Client: A loop glutamate, touched by both antibody chains, marks this site on an Enterobacterales putative endonuclease, a SegE-like GIY-YIG domain-containing protein.

The target is: MRITKDWEMYNPEQWELTDVDSGNYASFVYIIRFEDGRFYIGMKNVYKRLRDAKKLLSTTQSSDWKKYTGSSTKVNKLIDAGYDYEKSILWCFKTANEAAIVEAALICMFGLLPDNLNKAVMCKARLPLNGAALYGVIQTLIGELQ

The starting Fv is: VH: QVQLVQSGAEVKKPGSSVKVSCKASGGTLSHSIVSWVRQAPGQGLEWMGWILQADGRLNYAQKFQGRVIITADESSNTAYMELNSLKSEDTAVYYCAKRKNYSDDDSSESTGNAFQIWGQGTMVTVSS VL: DIVLTQTPLSLPVSLGDQASISCRSSQSLRKILYIDYVHWYLQKPGQSPKLLIYKDSNRFSGVPDRFSGSGSGTDFTLKISRVEAEDLGVYFCSQRDSNPYRTFGAGTKLELK

Structure prediction before any mutation:
């Protein structure tokens, strides 16, 4: 059985790890970072077949998010080969749509850097009617990257 | 358990070169960063550079750029640090260091790239 | 480049004293591409450095609980609640910079008065 690293909270003053599956969030955006500086940006749903935390039911099942190491073949090959890495939750969202927009924004901004391991930007998300809060999240995360 | 065993002490003349070896046992070096750190007598630790052999990635500290060559040989599981144009100021103990390989540990906790494993050190004395 | 400034450089103590060592980073590396941590090492005479505290405050395996690390941003501290003879030596802080290099503080020599 493959051993995976635990998730780190990027800003532990904002979230504890137990907040992720508290029922308040449907999805999160994450980064995986390797010892040599290569990195990957992704998103993950907290619950199976749930895109909006408001629709959580007592029968809703957890996803595999705790052990998740991304969908990238390259990233998983590096991890399986024994390369050291850290995986960090950057921001938790009430909806998968919000997470998808923020993920795409970060990949568009940082995916052109030589150490980025993302291969593509694939986003199918509707822009929200009241996007000011999400714009602020993107500005915060982009400002943290420089 | 990965262990790093370094080559023996060397006495060199100014202007010559030294090549220090760092052999790993209990795990492979090819998928992990090996760093080189030196310490002049009575002085602090000074990072020199690192290599990730399997991916052909390396970096040198600016101070040593042009004088240091860090290599690794997968077949012998050994990393090397060569320092050229030696001066008396290069008299130091030279260490190789790395973190514990992820695959060699049942722990899911990250140590944030801390150096858990150090070679025993190689004294290089540069004197006329 | 990140510069780590340790204070004091020499810390004379008596056995049983509390000791406190400071490490200040020239800049905070709280970037999503690179999360910055301070690690602490102890080097006893004639030995390789040994890891003591990792990720600011976590004691490495086998390290006594009289050692504690704290801090955030640019200011980090290592404390020893009651110094024992085996604690004497040189303490180094270390931090990864934005180009996955390592940097070390100059060291703090913990020695008997």
């Amino acid at each position: 059985m493959r051993i995976t690293k635990d998730w780190e909270m990027y800003n532990p003053e904002q979230w504890e790890l137990t907040d992720v599956d508290s029922g308040n969030y449907a999805s999160f955006v994450y980064i995986i970072r390797f010892e040599d500086g290569r990195f990957y940006i992704g998103m993950k749903n907290v619950y199976k077949r749930l895109r909006d935390a408001k629709k959580l039911l007592s029968t809703t099942q957890s996803s595999d998010w705790k052990k998740y190491t991304g969908s990238s073949t390259k990233v998983n090959k590096l991890i399986d080969a024994g390369y050291d890495y850290e995986k960090s939750i950057l921001w938790c969202f009430k909806t998968a749509n919000e997470a998808a927009i923020v993920e795409a924004a970060l990949i568009c901004m940082f995916g052109l850097l030589p150490d980025n391991l993302n291969k593509a930007v694939m986003c199918k998300a509707r822009l929200p009617l009241n996007g000011a809060a999400l714009y602020g999240v993107i500005q915060t995360l982009i400002g943290e990257l420089q | 358990q990965v262990q790093l065993v370094q080559s023996g002490a060397e006495v060199k003349k100014p202007g010559s070169s030294v090549k220090v070896s760092c052999k790993a046992s209990g795990g492979t070096l090819s998928h992990s960063i090996v760093s080189w750190v030196r310490q002049a007598p009575g002085q602090g630790l000074e990072w020199m550079g690192w290599i990730l052999q399997a991916d052909g990635r390396l970096n040198y500290a600016q101070k040593f750029q042009g004088r240091v060559i860090i290599t690794a040989d997968e077949s012998s599981n050994t990393a090397y640090m060569e320092l050229n144009s030696l001066k008396s100021e290069d008299t130091a103990v030279y260490y190789c260091a790395k973190r514990k390989n992820y695959s060699d540990d049942d722990s899911s906790e990250s140590t944030g790239n801390a150096f858990q494993i150090w070679g025993q050190g190689t004294m290089v004395t540069v004197s006329s | 480049d990140i510069v780590l400034t340790q204070t004091p450089l020499s810390l004379p103590v008596s056995l049983g004293d509390q000791a406190s060592i400071s490490c200040r980073s020239s800049q905070s590396l709280r970037k999503i591409l690179y999360i910055d941590y301070v690690h602490w090492y102890l080097q006893k005479p004639g030995q390789s450095p040994k890891l003591l505290i990792y990720k600011d405050s976590n004691r490495f395996s086998g390290v006594p609980d009289r050692f504690s690390g704290s801090g955030s941003g640019t200011d980090f501290t290592l404390k020893i609640s009651r110094v024992e003879a085996e604690d004497l030596g040189v303490y180094f802080c270390s931090q990864r910079d934005s180009n996955p290099y390592r940097t070390f503080g100059a060291g703090t020599k913990l020695e008997l008065k």

Consultant: Every structure and binding outcome here is computed, not measured. HC and LC mark the antibody's heavy and light chains, each numbered sequentially; unprefixed residues are the target's. Each design builds on the best so far, the reference.

Client: Is the antibody a worse binder after HC W50P and HC S103R?

Consultant: Yes, it is predicted to bind far worse. HC Trp50 originally rests against Asp36, and HC Ser103 grazes Gly82. No reliable pose emerges for the variant, so contacts cannot explain it, though proline may distort the strand leading into CDR-H2.

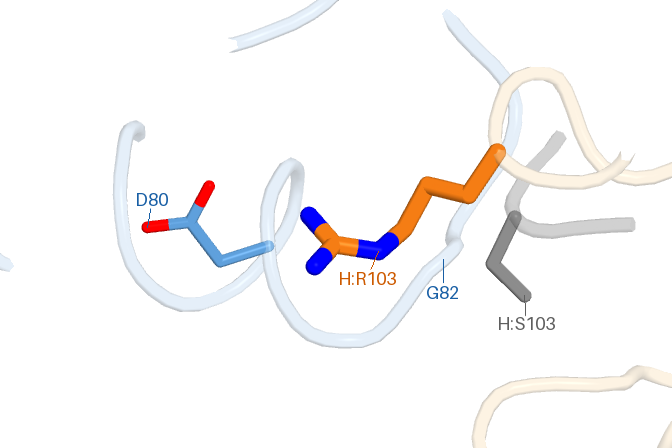
HC S103R near Asp80 and Gly82, with the old side chain gray, the new one orange and target residues blue. In every panel, a dashed line is a polar contact in that particular model; the text counts only contacts that most of the models share.

Client: Is binding preserved, improved or reduced following HC L52V and HC Y102S?

Consultant: Reduced, in the prediction. Valine scarcely reaches Asp36 and Tyr83. Serine hydrogen-bonds to Asp84 but gives up the ring's broad contact with Ile3, Thr4, Lys5, Gly82 and Tyr85. Both replacements seem too short.

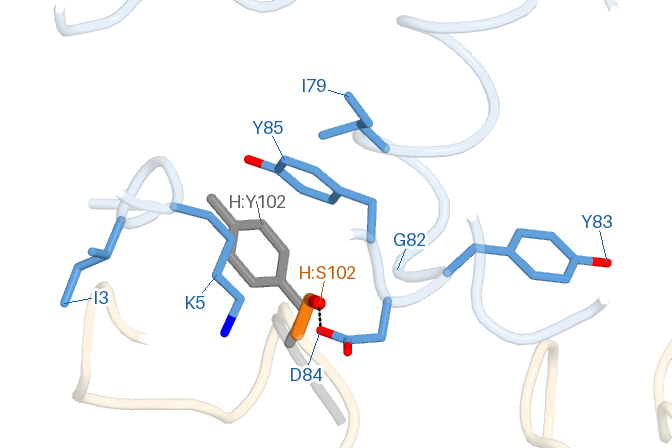
HC Y102S among Ile3, Lys5, Asp84 and Tyr85.

Client: Are HC E109T and LC Y34R predicted to strengthen or weaken binding?

Consultant: Neither; predicted binding stays about the same, so the reference stands. Before and after, these positions only skim the target, around Lys5 and Arg33 respectively.

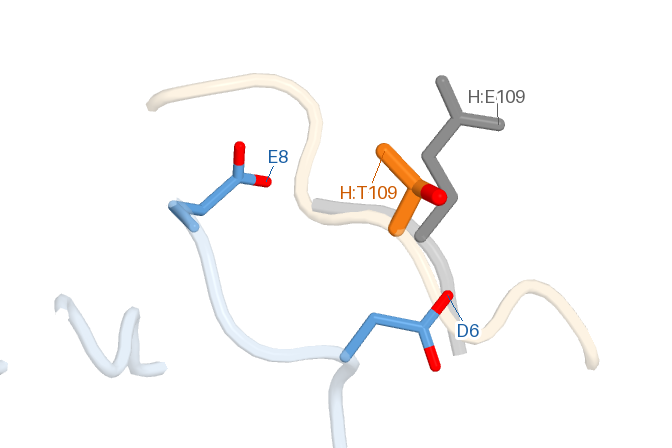
HC E109T near Asp6 and Glu8.

Client: Is the design with HC G112R and LC I32N worse at binding than the reference?

Consultant: Yes, it is modelled as worse. The arginine gains salt bridges to Glu8 and Glu86, but the asparagine gives up isoleucine's packing against Tyr10, Leu90 and Leu145. That greasy patch probably suits an amide poorly.

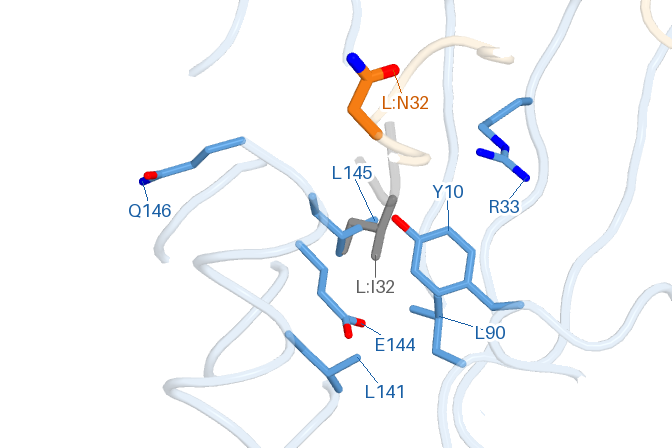
LC I32N beside Tyr10, Leu90 and Leu145.

Client: Does HC H31K with HC S110A gain or lose affinity?

Consultant: It loses a great deal of predicted affinity. Lysine keeps histidine's contacts with Ala81 and Tyr83, while alanine lacks the hydroxyl that bonds to Glu86. That missing bond is a plausible cause, though neither substitution appears alone.

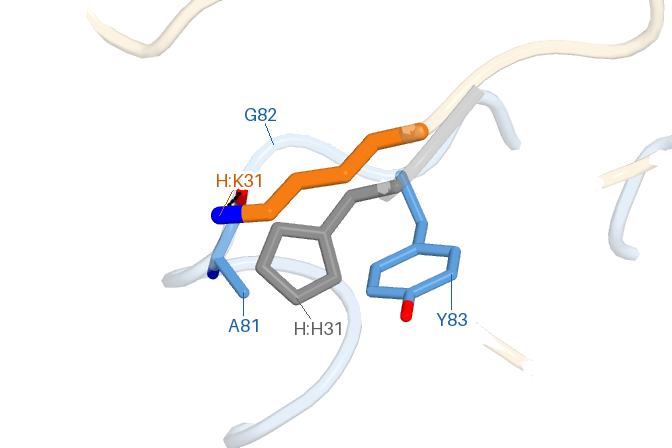
HC H31K beside Ala81, Gly82 and Tyr83.

Client: Is it a worse binder after HC H31F and HC E109K?

Consultant: No, it is predicted to bind better, and both substitutions enter the reference. Phenylalanine covers Gly82 as well as Ala81 and Tyr83, perhaps fitting that surface more closely. HC Lys109 stays peripheral, while nearby HC Ser107 gains a backbone hydrogen bond to Lys5. Either substitution could be responsible.

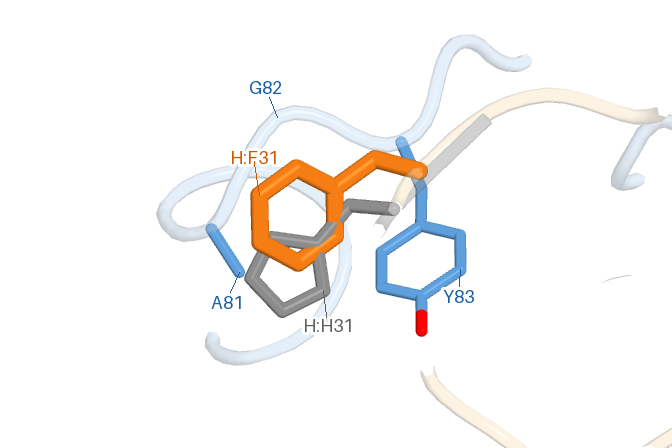
HC H31F beside Ala81, Gly82 and Tyr83.

Client: Do HC I33L and HC D106L preserve, improve or reduce binding?

Consultant: Predicted binding is preserved, and neither is kept. HC Leu33 reproduces isoleucine's contacts with Glu35 and Asp36. HC Leu106 leans on Ile3, which the aspartate only brushes, without evident benefit.

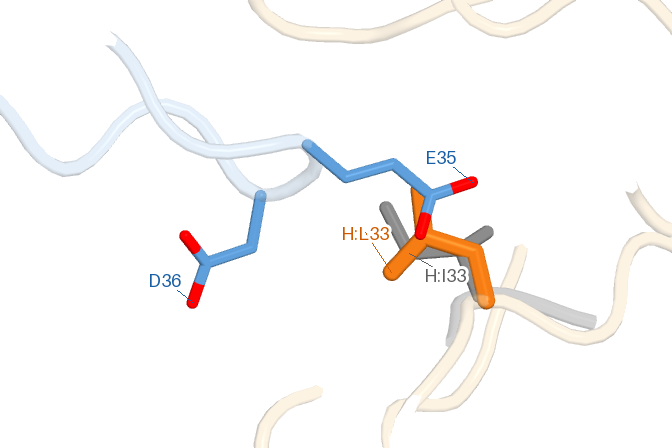
HC I33L beside Glu35 and Asp36.

Client: Should LC Y34I with LC K55S strengthen or weaken binding?

Consultant: It is predicted to weaken it greatly. LC position 34 hardly meets Arg33 either way, but serine removes the salt bridge from LC Lys55 to Glu8, the likelier loss.

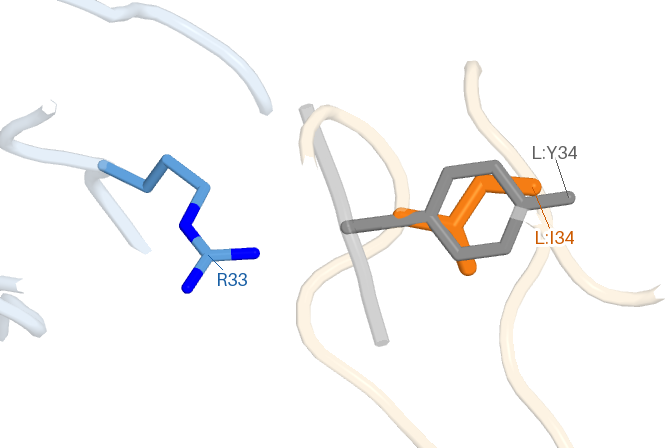
LC Y34I near Arg33.

Client: Is HC I33Y with LC L29V worse at binding?

Consultant: Yes, far worse as modelled. Tyrosine still meets Glu35 and Asp36, but trades a backbone hydrogen bond to Glu35 for a bond to Asp36's backbone. HC Trp50 and HC Leu52 lose Asp36, suggesting crowding. LC position 29 makes no lasting contact in either form.

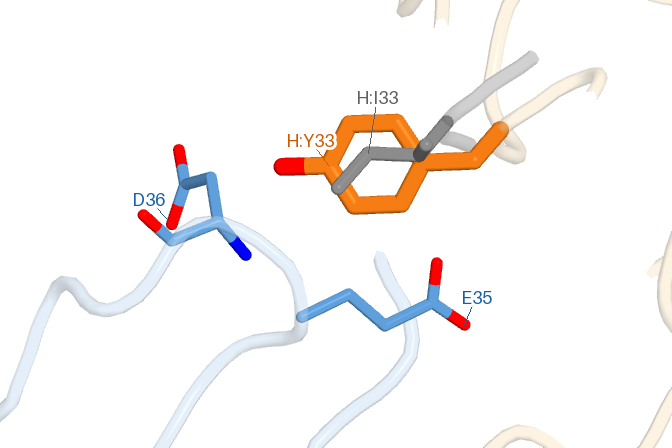
HC I33Y beside Glu35 and Asp36.

Client: Does LC R30A with LC L33W gain or lose affinity?

Consultant: It loses predicted affinity. Alanine drops arginine's hydrogen bond to the Tyr10 backbone. Tryptophan leaves leucine's place by Phe39 and Leu145 for Gly37, Leu113 and Asp115, and LC Ile32 slips off Tyr10 and Leu90. The loop appears to rearrange.

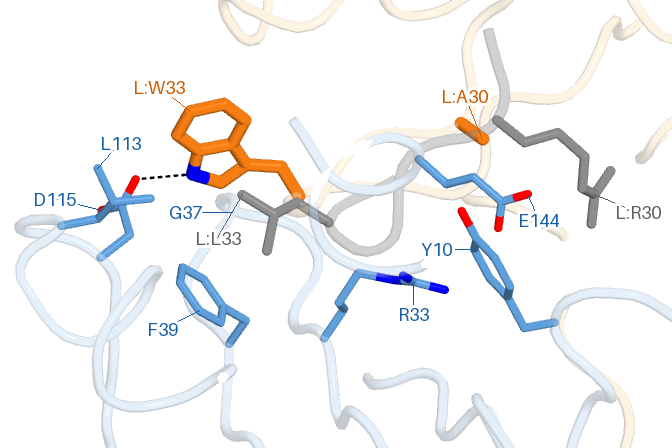
LC L33W and LC R30A near Tyr10, Phe39, Leu113 and Asp115.

Client: Is it a worse binder after HC I33L and HC N113F?

Consultant: No, it is expected to bind better, and this becomes the reference. Where asparagine meets only Glu35, phenylalanine also reaches Phe34, Asp84, Tyr85 and Glu86; even acidic residues offer carbon surfaces to a ring. The leucine keeps the old contacts and appears in an earlier neutral design, so phenylalanine is the likelier contributor.

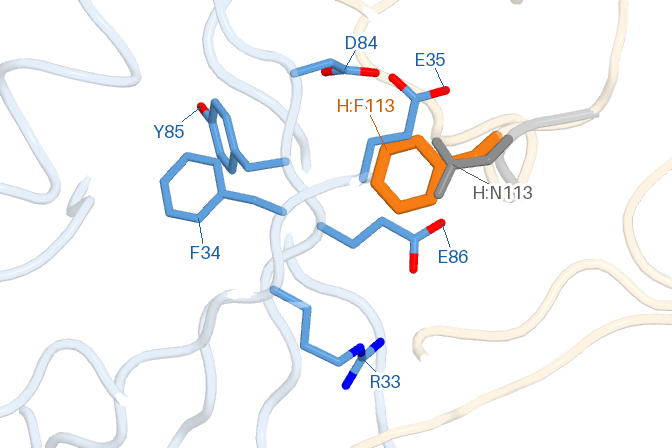
HC N113F among Phe34, Glu35, Tyr85 and Glu86.

Client: Is binding preserved, improved or reduced following HC L52P and HC F113Y?

Consultant: Sharply reduced, by prediction. Tyrosine keeps the ring's contacts and adds hydrogen bonds to the Arg33 and Glu86 backbones. However, proline abandons Asp36 and Tyr83, and HC Asp55 also loses Tyr83. A disturbed CDR-H2 may be to blame, so tyrosine's own effect is unclear.

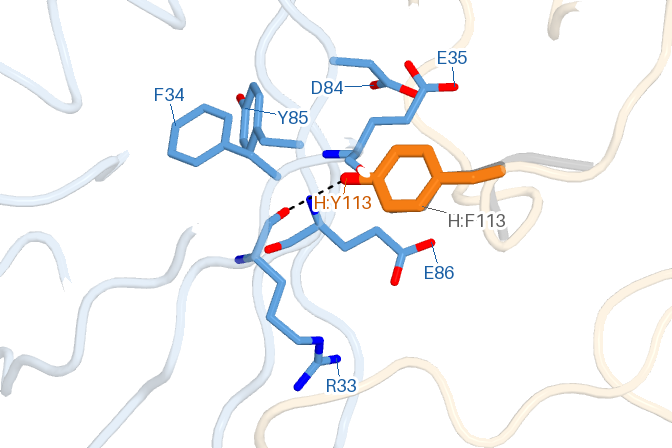
HC F113Y among Arg33, Phe34, Glu35 and Glu86.

Client: Are HC L33Y and HC S107M predicted to strengthen or weaken binding?

Consultant: They are predicted to weaken it greatly. Methionine settles against Ile3, which serine only grazes. Tyrosine stays by Glu35 and Asp36 but again forfeits the backbone bond to Glu35, reinforcing the suspicion that it is too bulky.

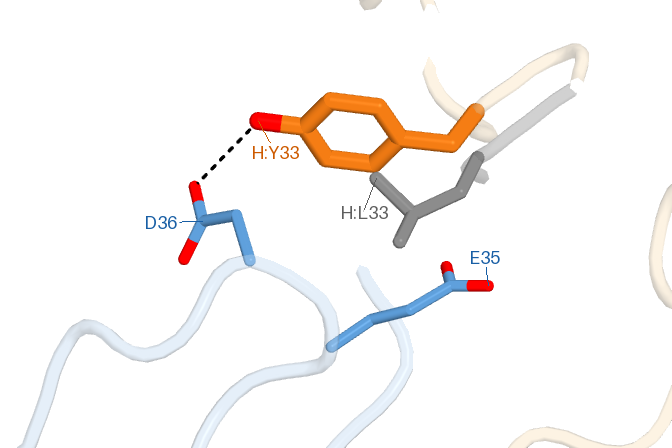
HC L33Y beside Glu35 and Asp36.

Client: Is HC G112K with HC F113I worse at binding?

Consultant: Yes, it is computed to be far worse. Lysine exchanges glycine's backbone bond to Glu86 for salt bridges with Glu8 and Glu86, while isoleucine loses nearly all the ring's contacts. Again, added charge pairing does not seem to offset lost packing.

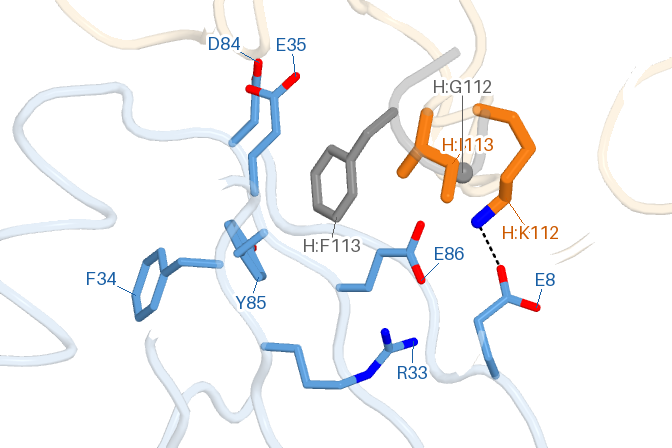
HC F113I and HC G112K near Glu8, Phe34, Glu35 and Glu86.

Client: Does HC D106Y with LC P100I gain or lose affinity?

Consultant: Neither; predicted affinity is conserved, and the reference stays. HC position 106 still only brushes Ile3, and LC Ile100 loses merely proline's glancing contact with Asp36.

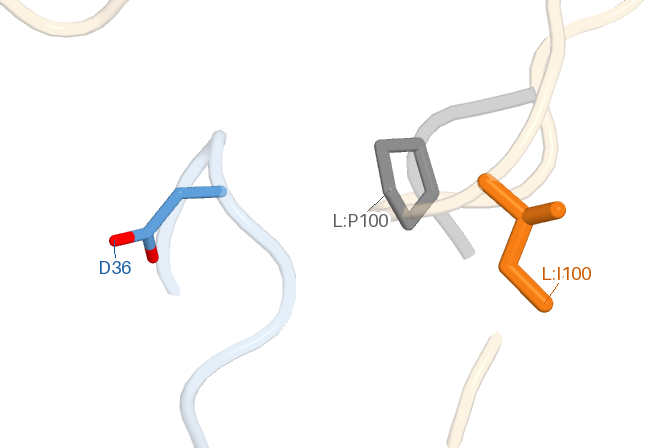
LC P100I near Asp36.

Client: Is it a worse binder after HC Y102D and HC K109D?

Consultant: Yes, it is predicted to bind worse. HC Asp102 forms a salt bridge with Lys5, but loses the ring's contacts with Arg2, Ile3 and Gly82 and lies close to Asp84, which probably repels it. HC position 109 remains marginal.

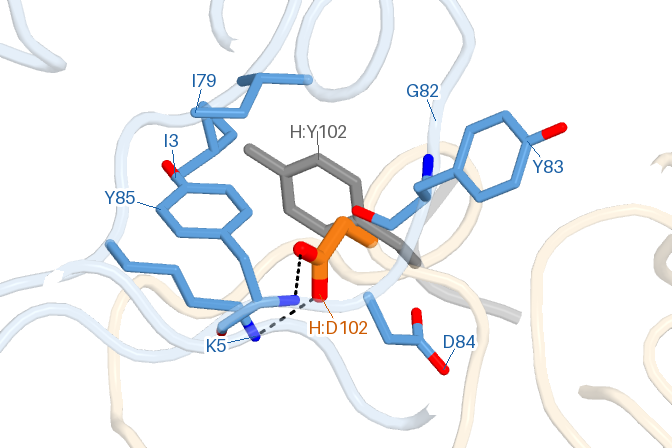
HC Y102D among Ile3, Lys5, Asp84 and Tyr85.

Client: Do HC R99P and LC I35P preserve, improve or reduce binding?

Consultant: Predicted binding improves, and both are kept. HC Pro99 retains Glu35, shedding arginine's salt bridge to Asp84 but also its closeness to positive Lys5. LC Pro35 keeps Arg33 and leaves Tyr10, while LC Tyr37 and LC Lys55 gain bonds to Glu86. Less repulsion or stiffer loops might explain it, but the substitutions' effects cannot be separated.

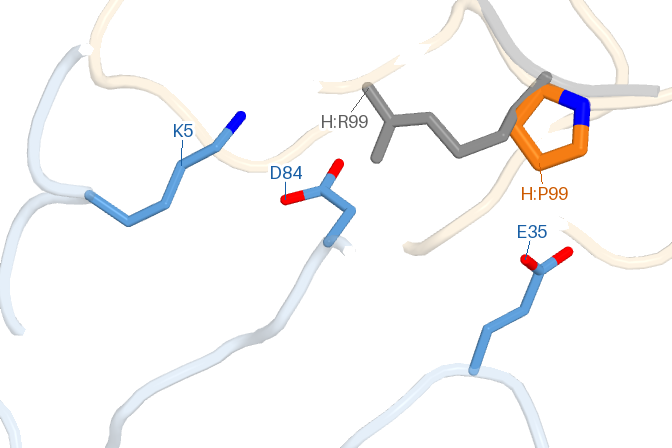
HC R99P near Lys5, Glu35 and Asp84.

Client: Which design is best overall?

Consultant: That one, predicted to bind far better than the start. It carries HC H31F, I33L, R99P, E109K and N113F, plus LC I35P: VH: QVQLVQSGAEVKKPGSSVKVSCKASGGTLSFSLVSWVRQAPGQGLEWMGWILQADGRLNYAQKFQGRVIITADESSNTAYMELNSLKSEDTAVYYCAKPKNYSDDDSSKSTGFAFQIWGQGTMVTVSS VL: DIVLTQTPLSLPVSLGDQASISCRSSQSLRKILYPDYVHWYLQKPGQSPKLLIYKDSNRFSGVPDRFSGSGSGTDFTLKISRVEAEDLGVYFCSQRDSNPYRTFGAGTKLELK

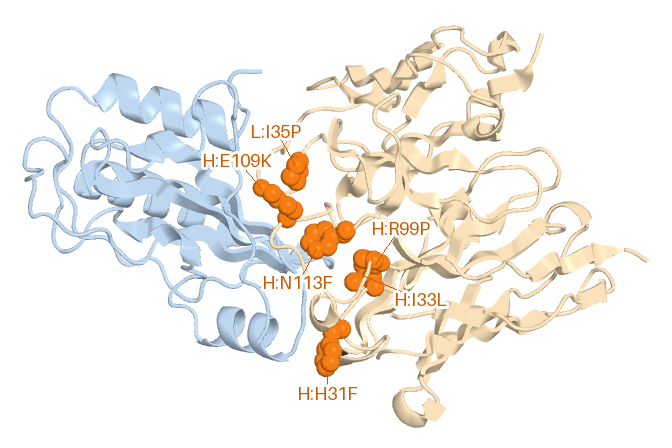
The final complex, with the target pale blue, the binder pale orange and side chains that differ from the start as orange spheres.

Client: So what does this target want from a binder?

Consultant: Paired substitutions leave individual roles uncertain, but the predictions favor aromatic rings around the stretch from Gly82 to Glu86: HC Phe31, HC Tyr102 and HC Phe113. They favor leucine or isoleucine at HC position 33 and leucine at HC position 52 against the acidic loop of Glu35 and Asp36, with LC Ile32 and LC Leu33 on the hydrophobic patch around Tyr10, Phe39 and Leu90. HC Ser110 and LC Lys55 supply a hydroxyl and a positive charge for Glu86 and Glu8.

They disfavor designs with tyrosine at HC position 33, proline at HC positions 50 or 52, or smaller or more polar replacements for the main packing residues, even when new salt bridges form. Proline fits at HC position 99 and LC position 35, where it keeps its hold on the target.